The target is a bacterial histidine phosphatase family protein, and the binder is a nanobody.

Target sequence: MDGGVFLLVAFIRHGESELNRQGVLDGNSEAGLTEQGILQCMQLGQWIRHNLAEEAVIFSSPMRRARESAEYIRTAIAGKIYIDDRLGEAEFGHLQGKSVTDIDWDAEIGKSGVESAAHIRRRAYQFLEDQCKANQDKLVLVVTHGSFIRYLFSMIDSKFDLKCPVKNGSISLVEYQKPFGYRNAGFNITEFE

Starting nanobody, numbered sequentially along the chain: QVQLQESGGGLVQPGGSLRLSCAASGSLSFFSIMGWYRQAPGKQRELVAAIRFAGGTEYADSVKGRFTISRDNAKNTVYLQMNSLKPEDTAVYYCTAKNPSTGVEYWGQGTQVTVSS

This is the structural model for those sequences.
């Protein structure tokens, strides 16, 4: 019987932040959630409770918008929140605070001061491997950021389009099963009832 | 394409037991909620039991304590252990799965359970 290790990880882009609403790169800012961002997280928490689990192991990026999102999700599901630095957004360097529409992100990744795709994928993969060891047969929730999710999914799904946006308050599902590996089980899910 | 195949139905005496199995083939996500519905002649289809990957279960009041749903994630298979069967449990039992990412529901063809002396 070769299917003894299973991992279910749900990656959540934090709710709308004040900088998201303004259309600028959030990066390592400490901008908080908007009222809409809070609503997104509360609606997501209810959806998780009804569709996935009533409790989970919850990890969050150290950034304020992610921590706040995790707390609002936790109003609907049980779980302790763990902070993990590997879950942070891409380092944007000199692009920090610039208008999102003025930046060709794919052209800037990996240049001086901007985190490379390889580095983002490496820290995402290391995190996933730790969960495979520690949290088999549990639901793991991960509150993180758009670029993190995009590069993680590009690593596990050969059909993934890196130009796909990741919506605030969305949930994206990853499955693991030995010996087959990681699989995209749903991306950028929103519109919760 | 996802297919659900039920097995284990049949004729059984009142008080007896049966174990239904439902194997999922194709690309059914492990996040899917799997379960069983039943439909007796002339009645509406009703939920019997459901199970999430993380083990959360739901049962109809009429079967609590008698039926147990379980799930083998490695085989993507769900089971319904039916004990203390009664004539009113006679129905076609359908395996179901709901994909939470798409909302799509999948249904098996059904397996007949008949409880009769």

Nothing here was measured: every structure and every effect on binding is a prediction.

We began in the binder's CDR3 with S101->T. The serine hydrogen-bonded to the backbone of target A185 and rested against I189. With threonine in place, the binder was predicted to bind about as well as before. It kept I189 and reached W47 but lost the hydrogen bond, perhaps an even trade, and we stayed with the starting design.

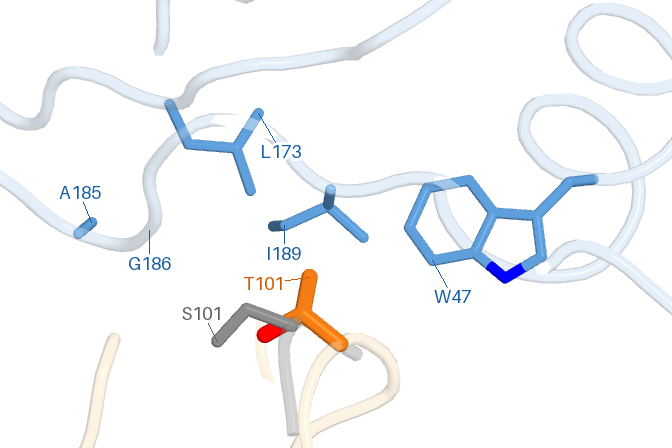
S101->T near target W47, A185 and I189, with the old side chain in gray, the new one in orange and target residues in blue. These views use one predicted model apiece and draw its polar contacts as dashes; the text counts only contacts that most of the models share.

Next came F53->R in CDR2, where the phenylalanine lay against target L8. The prediction classed this mutation as affinity-reducing. The arginine could not be placed with confidence, but a charged group is presumably a poor partner for a leucine, so we kept the phenylalanine.

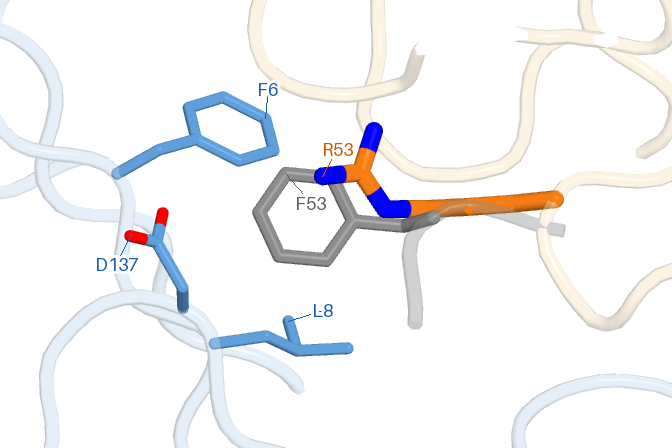
F53->R near target F6, L8 and D137.

One residue back was R52->F, replacing a binder arginine that leaned on the target's L52. Mutated this way, the binder was expected to bind less strongly. No reliable binding arrangement emerged. An aromatic ring might seem a natural match for leucine, so the arginine may have been supplying something more, such as charge or flexibility.

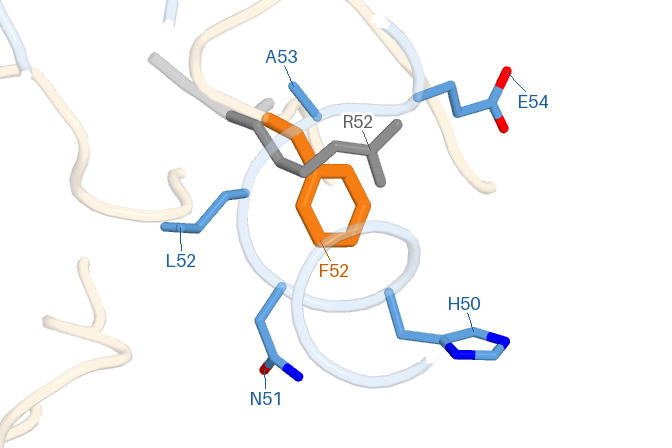
R52->F beside the target stretch from H50 to E54.

In CDR1 we tried F30->W. This phenylalanine touched target F6, E175 and Q177, and its backbone hydrogen-bonded to E175. The variant was a predicted step back from the best design so far. Its position on the target was uncertain, and the larger indole may simply not have fitted.

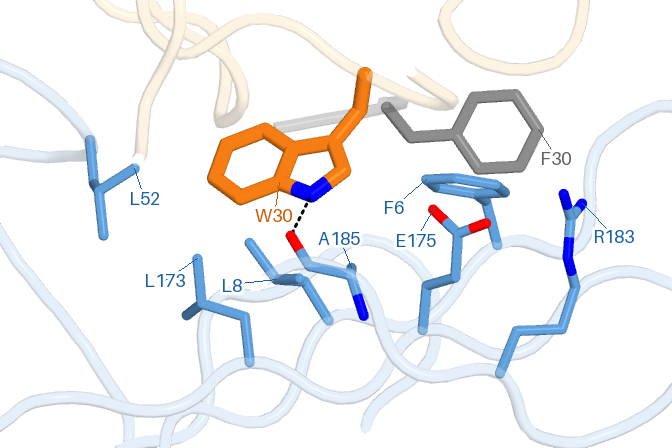
F30->W among target F6, L8, L173 and E175.

Then came a pair, S29->R + F30->Y. The binder's S29 hydrogen-bonded to target E175, next to the contacts of F30. In the model, the pair seemed to hurt binding. Neither new residue had a trustworthy placement. Arginine could in principle pair with a glutamate, but its length or the tyrosine's hydroxyl may have got in the way, and we could not separate the two.

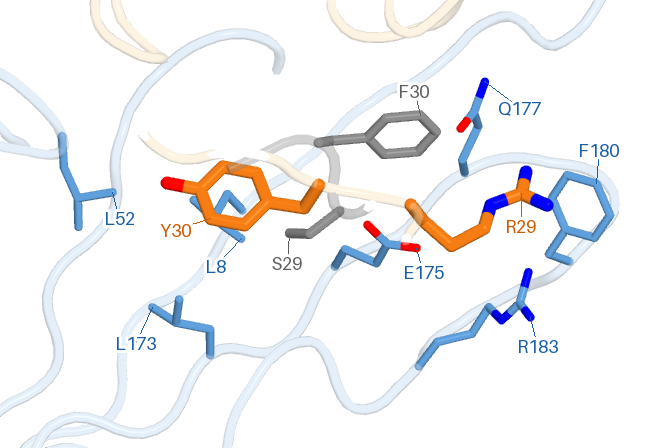
S29->R + F30->Y near target L173, E175, Q177 and R183.

F30->H + F31->K replaced both CDR1 phenylalanines. Beyond the contacts of F30, F31 reached target L8, L52, L173, E175 and A185. With these mutations, the binder was predicted to hold the target less well, and no convincing complex formed. Putting two polar side chains on a largely hydrophobic patch was a likely cause, though neither could be blamed individually.

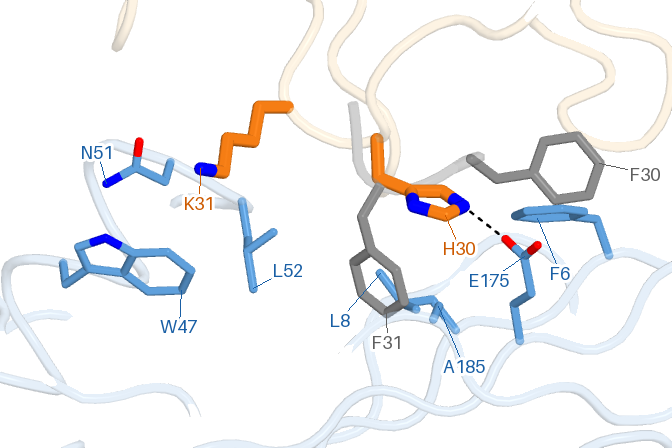
F30->H + F31->K near target F6, L8, L52 and E175.

Still working from the starting design, we tried F53->W, enlarging the ring that met target L8. This was classed as neutral for predicted affinity. Tryptophan kept L8 and added F6, D137 and K138, while the binder's F30 also reached L8. However, the bond from S29 to target E175 disappeared, as did the contacts of F30 with Q177 and framework A74 with F6. Gains and losses apparently cancelled, and the mutation was not kept.

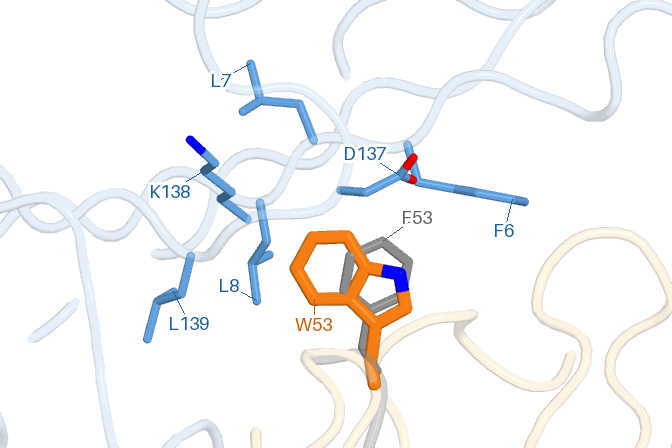
F53->W near target F6, L8, D137 and K138.

S101->H returned to the CDR3 serine that touched target A185 and I189. Carrying histidine there, the binder was expected to bind more weakly. The model could not settle on a placement. Since threonine had been tolerated, the ring was plausibly too bulky.

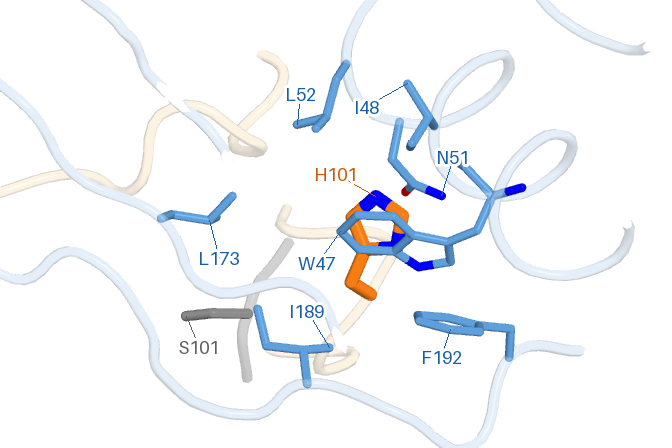
S101->H laid onto the earlier design's pose, near target W47, L173 and I189.

R52->Y again exchanged the arginine that lay against target L52. It was a predicted regression from the best design so far, with no dependable geometry to inspect. Both phenylalanine and tyrosine had now fared worse, suggesting that a hydroxyl could not make a rigid, uncharged ring suit this position.

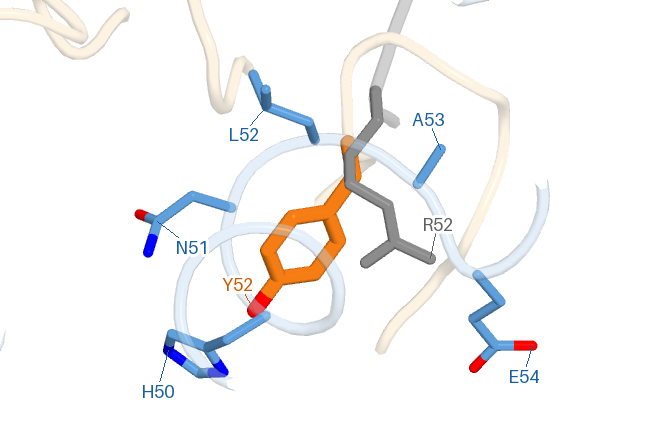
R52->Y alongside target H50, N51, L52 and E54.

With F53->V, the ring touching target L8 became a small, branched side chain. This seemed to help predicted binding a great deal. Valine still met L8, the backbone of the binder's A54 now hydrogen-bonded to the backbone of target L52, and F31 gained target V174. A compact hydrophobic residue probably let CDR2 sit closer, as the longer phenylalanine, tryptophan and arginine could not. This became the best design so far.

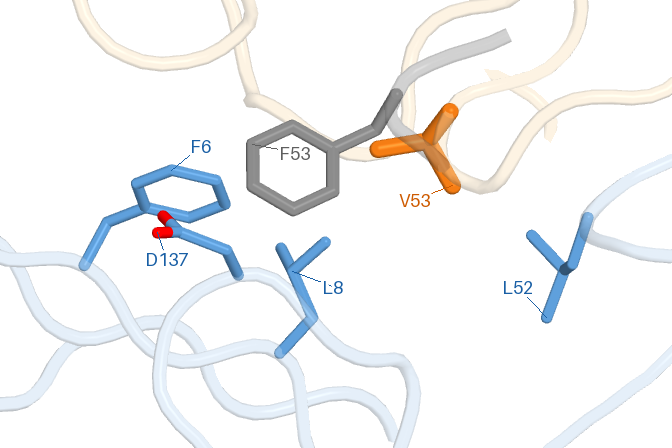
F53->V near target F6, L8 and L52.

On that background came F31->I + G55->A. The binder's F31 touched target L8, L52, L173, V174 and A185, whereas G55 in CDR2 had no lasting contact. Together, the mutations were predicted to make binding far weaker. Neither new residue held on to the target, and the binder shifted. F30 left E175 and Q177 for L8 and L52, giving up its backbone hydrogen bond, and L28 met target R183. Losing the ring was a plausible cause, but alanine might also have strained CDR2. We discarded both.

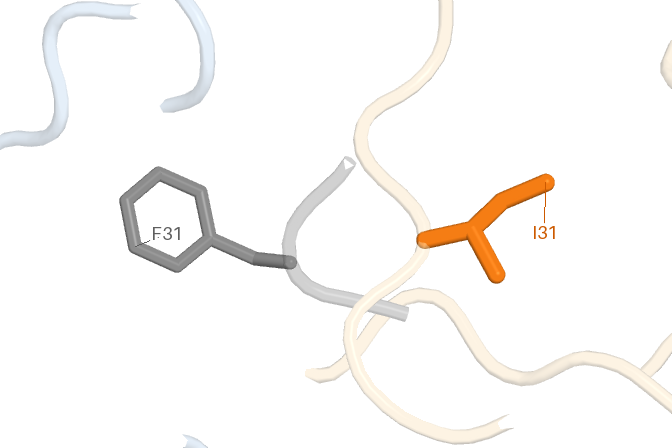
F31->I with the old binder laid onto the new pose, and no target residue close enough to be drawn.

S32->G removed a CDR1 side chain that had no consistent contact with the target. The computed verdict was affinity-enhancing. Glycine only grazed target N51 and L52, but the binder repositioned: F30 gained L8, L173 and A185 and released Q177, while F31 let go of L8 and L173. Glycine's backbone freedom may have allowed F30 to take over that hydrophobic patch. We carried it forward with V53.

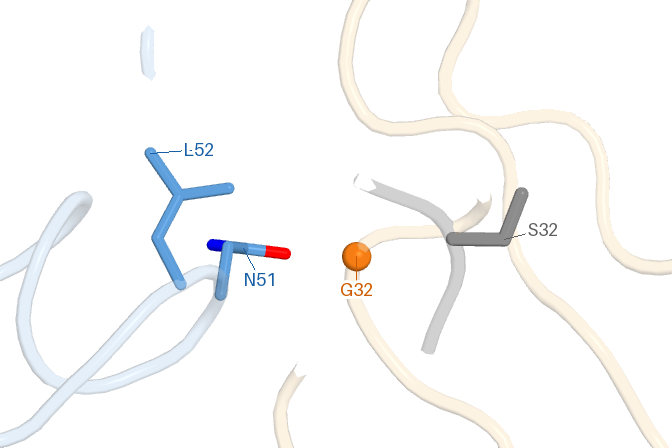
S32->G beside target N51 and L52.

Next was L28->Q + A54->L. In CDR1, L28 brushed target R183; in CDR2, A54 made its backbone bond to target L52 and touched L139. So mutated, the binder was expected to bind less tightly. Q28 formed a hydrogen bond from its backbone to R183, and the new leucine spread across target F6, L8, D137, K138 and L139. Yet the bond to L52 was gone, and F30 lost F6 and E175. The leucine may have pushed the loop away, though it was never tested alone, and the pair was dropped.

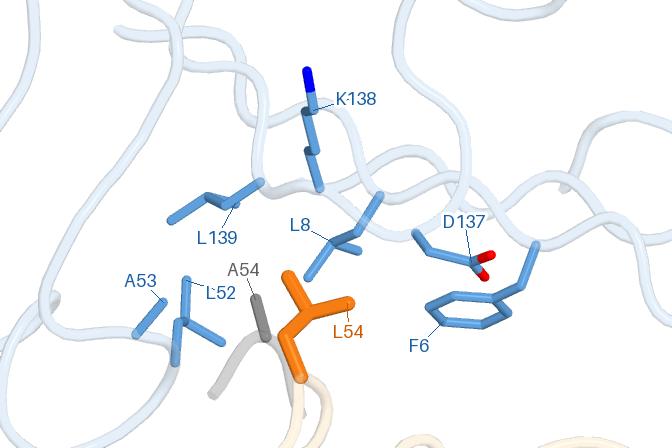
A54->L near target F6, L8, L52 and L139.

I33->L rearranged a CDR1 side chain that rested on target N51. The prediction showed no real change from the best design so far. Leucine made only glancing contact with H50 and N51, suggesting that the exact branching mattered little, and isoleucine stayed.

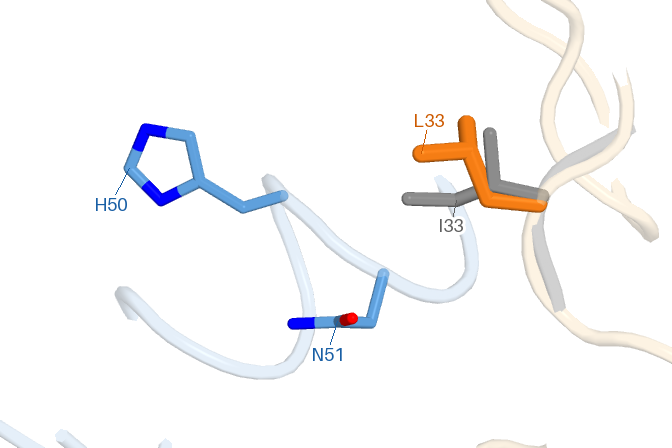
I33->L beside target H50 and N51.

Then we tried R52->E. By now, the binder's arginine hydrogen-bonded to the backbone of target R49 and H50, lay along N51 through E54, and formed a salt bridge with E54. The mutation seemed to hurt predicted binding severely, and no credible arrangement was found. Glutamate cannot donate those hydrogen bonds and would be expected to repel E54. A need for a positive charge would also fit the earlier aromatic results.

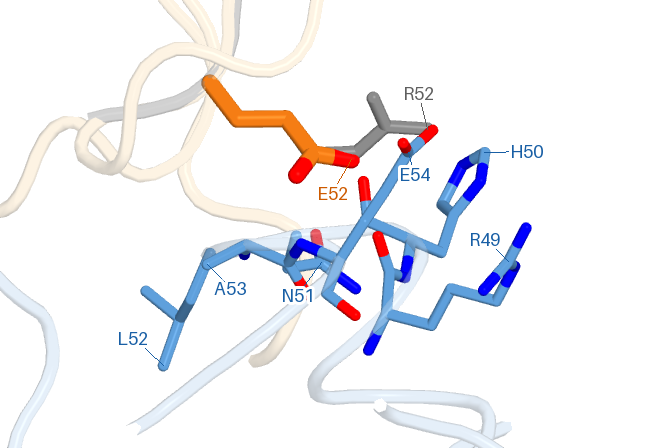
R52->E laid onto the earlier design's pose, beside target R49 through E54.

L28->F changed the leucine that lightly touched target R183. With phenylalanine there, the binder was predicted to bind much as before. The ring found no stable partner, and F30 lost its side-chain contact with target E175. Position 28 appeared to contribute little, and we kept the leucine.

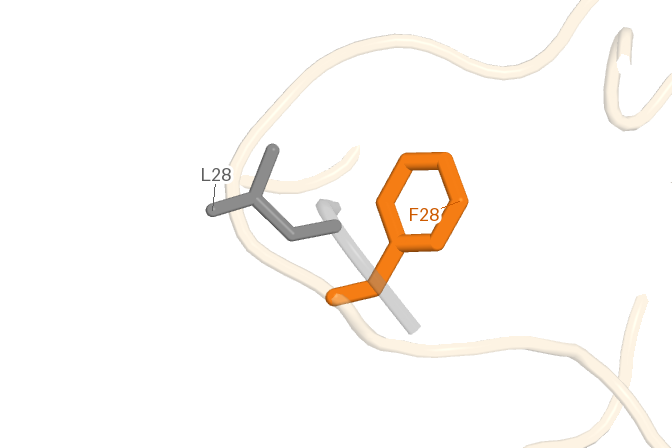
L28->F with the old binder laid onto the new pose, and no target residue near enough to show.

S101->E replaced a serine that by this stage only skimmed target A185, G186 and I189. It was classed as strongly reducing predicted affinity, and the placement was unreliable. Like histidine, glutamate is larger than serine or threonine, and it would also bring a charge to a mostly nonpolar surface. Even a lightly touching residue could apparently have little room to change.

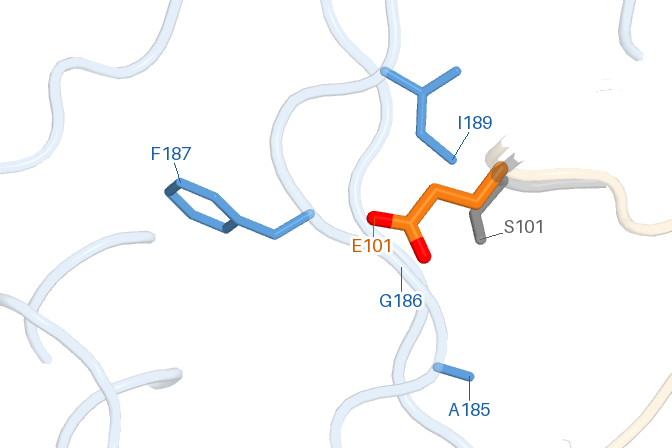
S101->E near target A185, G186, F187 and I189.

R52->K + G103->L paired a CDR2 mutation with one in CDR3. The arginine engaged target R49 through E54, while the glycine had no regular partner. With this pair, the binder was expected to bind more strongly. Lysine kept the salt bridge to E54 and the bond to the R49 backbone, and touched H50 and L52. The new leucine settled against target N51, and the binder's S29 gained hydrogen bonds to Q177 and R183, although F30 lost L173, P100 lost W47 and A74 lost a bond to Q177. Retaining the charge while adding a contact may explain the gain, but neither mutation was tested alone. We kept both.

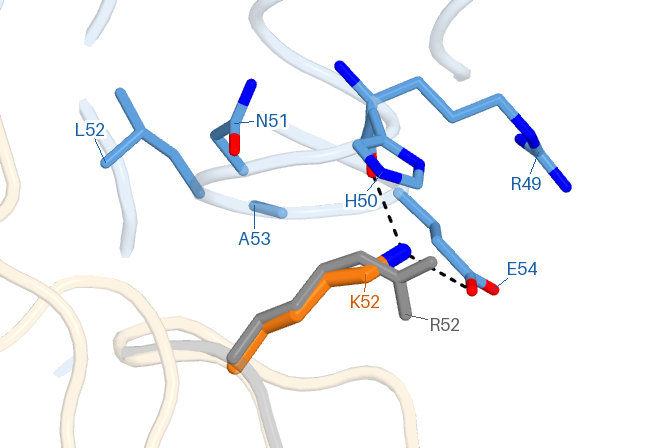
R52->K beside target R49, H50, L52 and E54.

That made the best design overall S32->G + R52->K + F53->V + G103->L. It was predicted to bind far better than the starting nanobody, with a confidently modelled interface.

Final sequence: QVQLQESGGGLVQPGGSLRLSCAASGSLSFFGIMGWYRQAPGKQRELVAAIKVAGGTEYADSVKGRFTISRDNAKNTVYLQMNSLKPEDTAVYYCTAKNPSTLVEYWGQGTQVTVSS

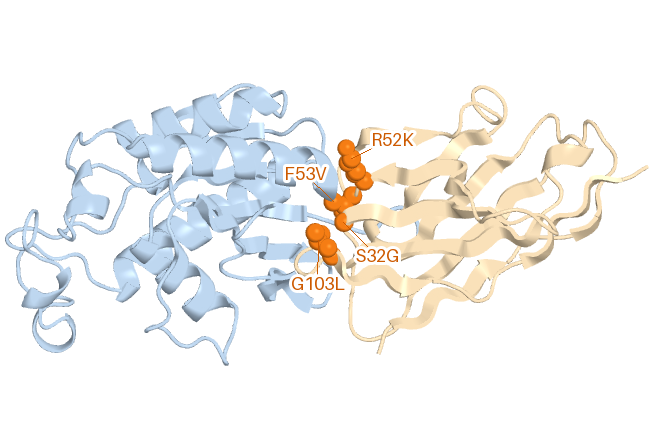
The whole final complex, with the target in pale blue, the binder in pale orange and the side chains that differ from the start as orange spheres.

So what did this target want? The predictions favored hydrophobic cover for its F6, L8, L52 and A185, shared in the end between the binder's F30 and a compact valine at 53. They favored a long, positive side chain at binder position 52, facing target E54 and the R49 backbone. Alanine at binder position 54 accommodated a backbone bond to target L52, and glycine at 32 seemed to help CDR1 settle. Around this core, S29 hydrogen-bonded to target E175, Q177 and R183, I33 and L103 met target N51, and a small residue at 101 suited target I189.

On the binder, the predictions argued against aromatic or acidic residues at 52, arginine at 53, tryptophan at 30, and histidine or glutamate at 101. Paired mutations also suggested caution about polar residues at 30 and 31 or extra bulk at 54, although F31 was no longer a main contact at the end. Overall, a close fit and the appropriate charge did more for predicted binding than larger side chains did.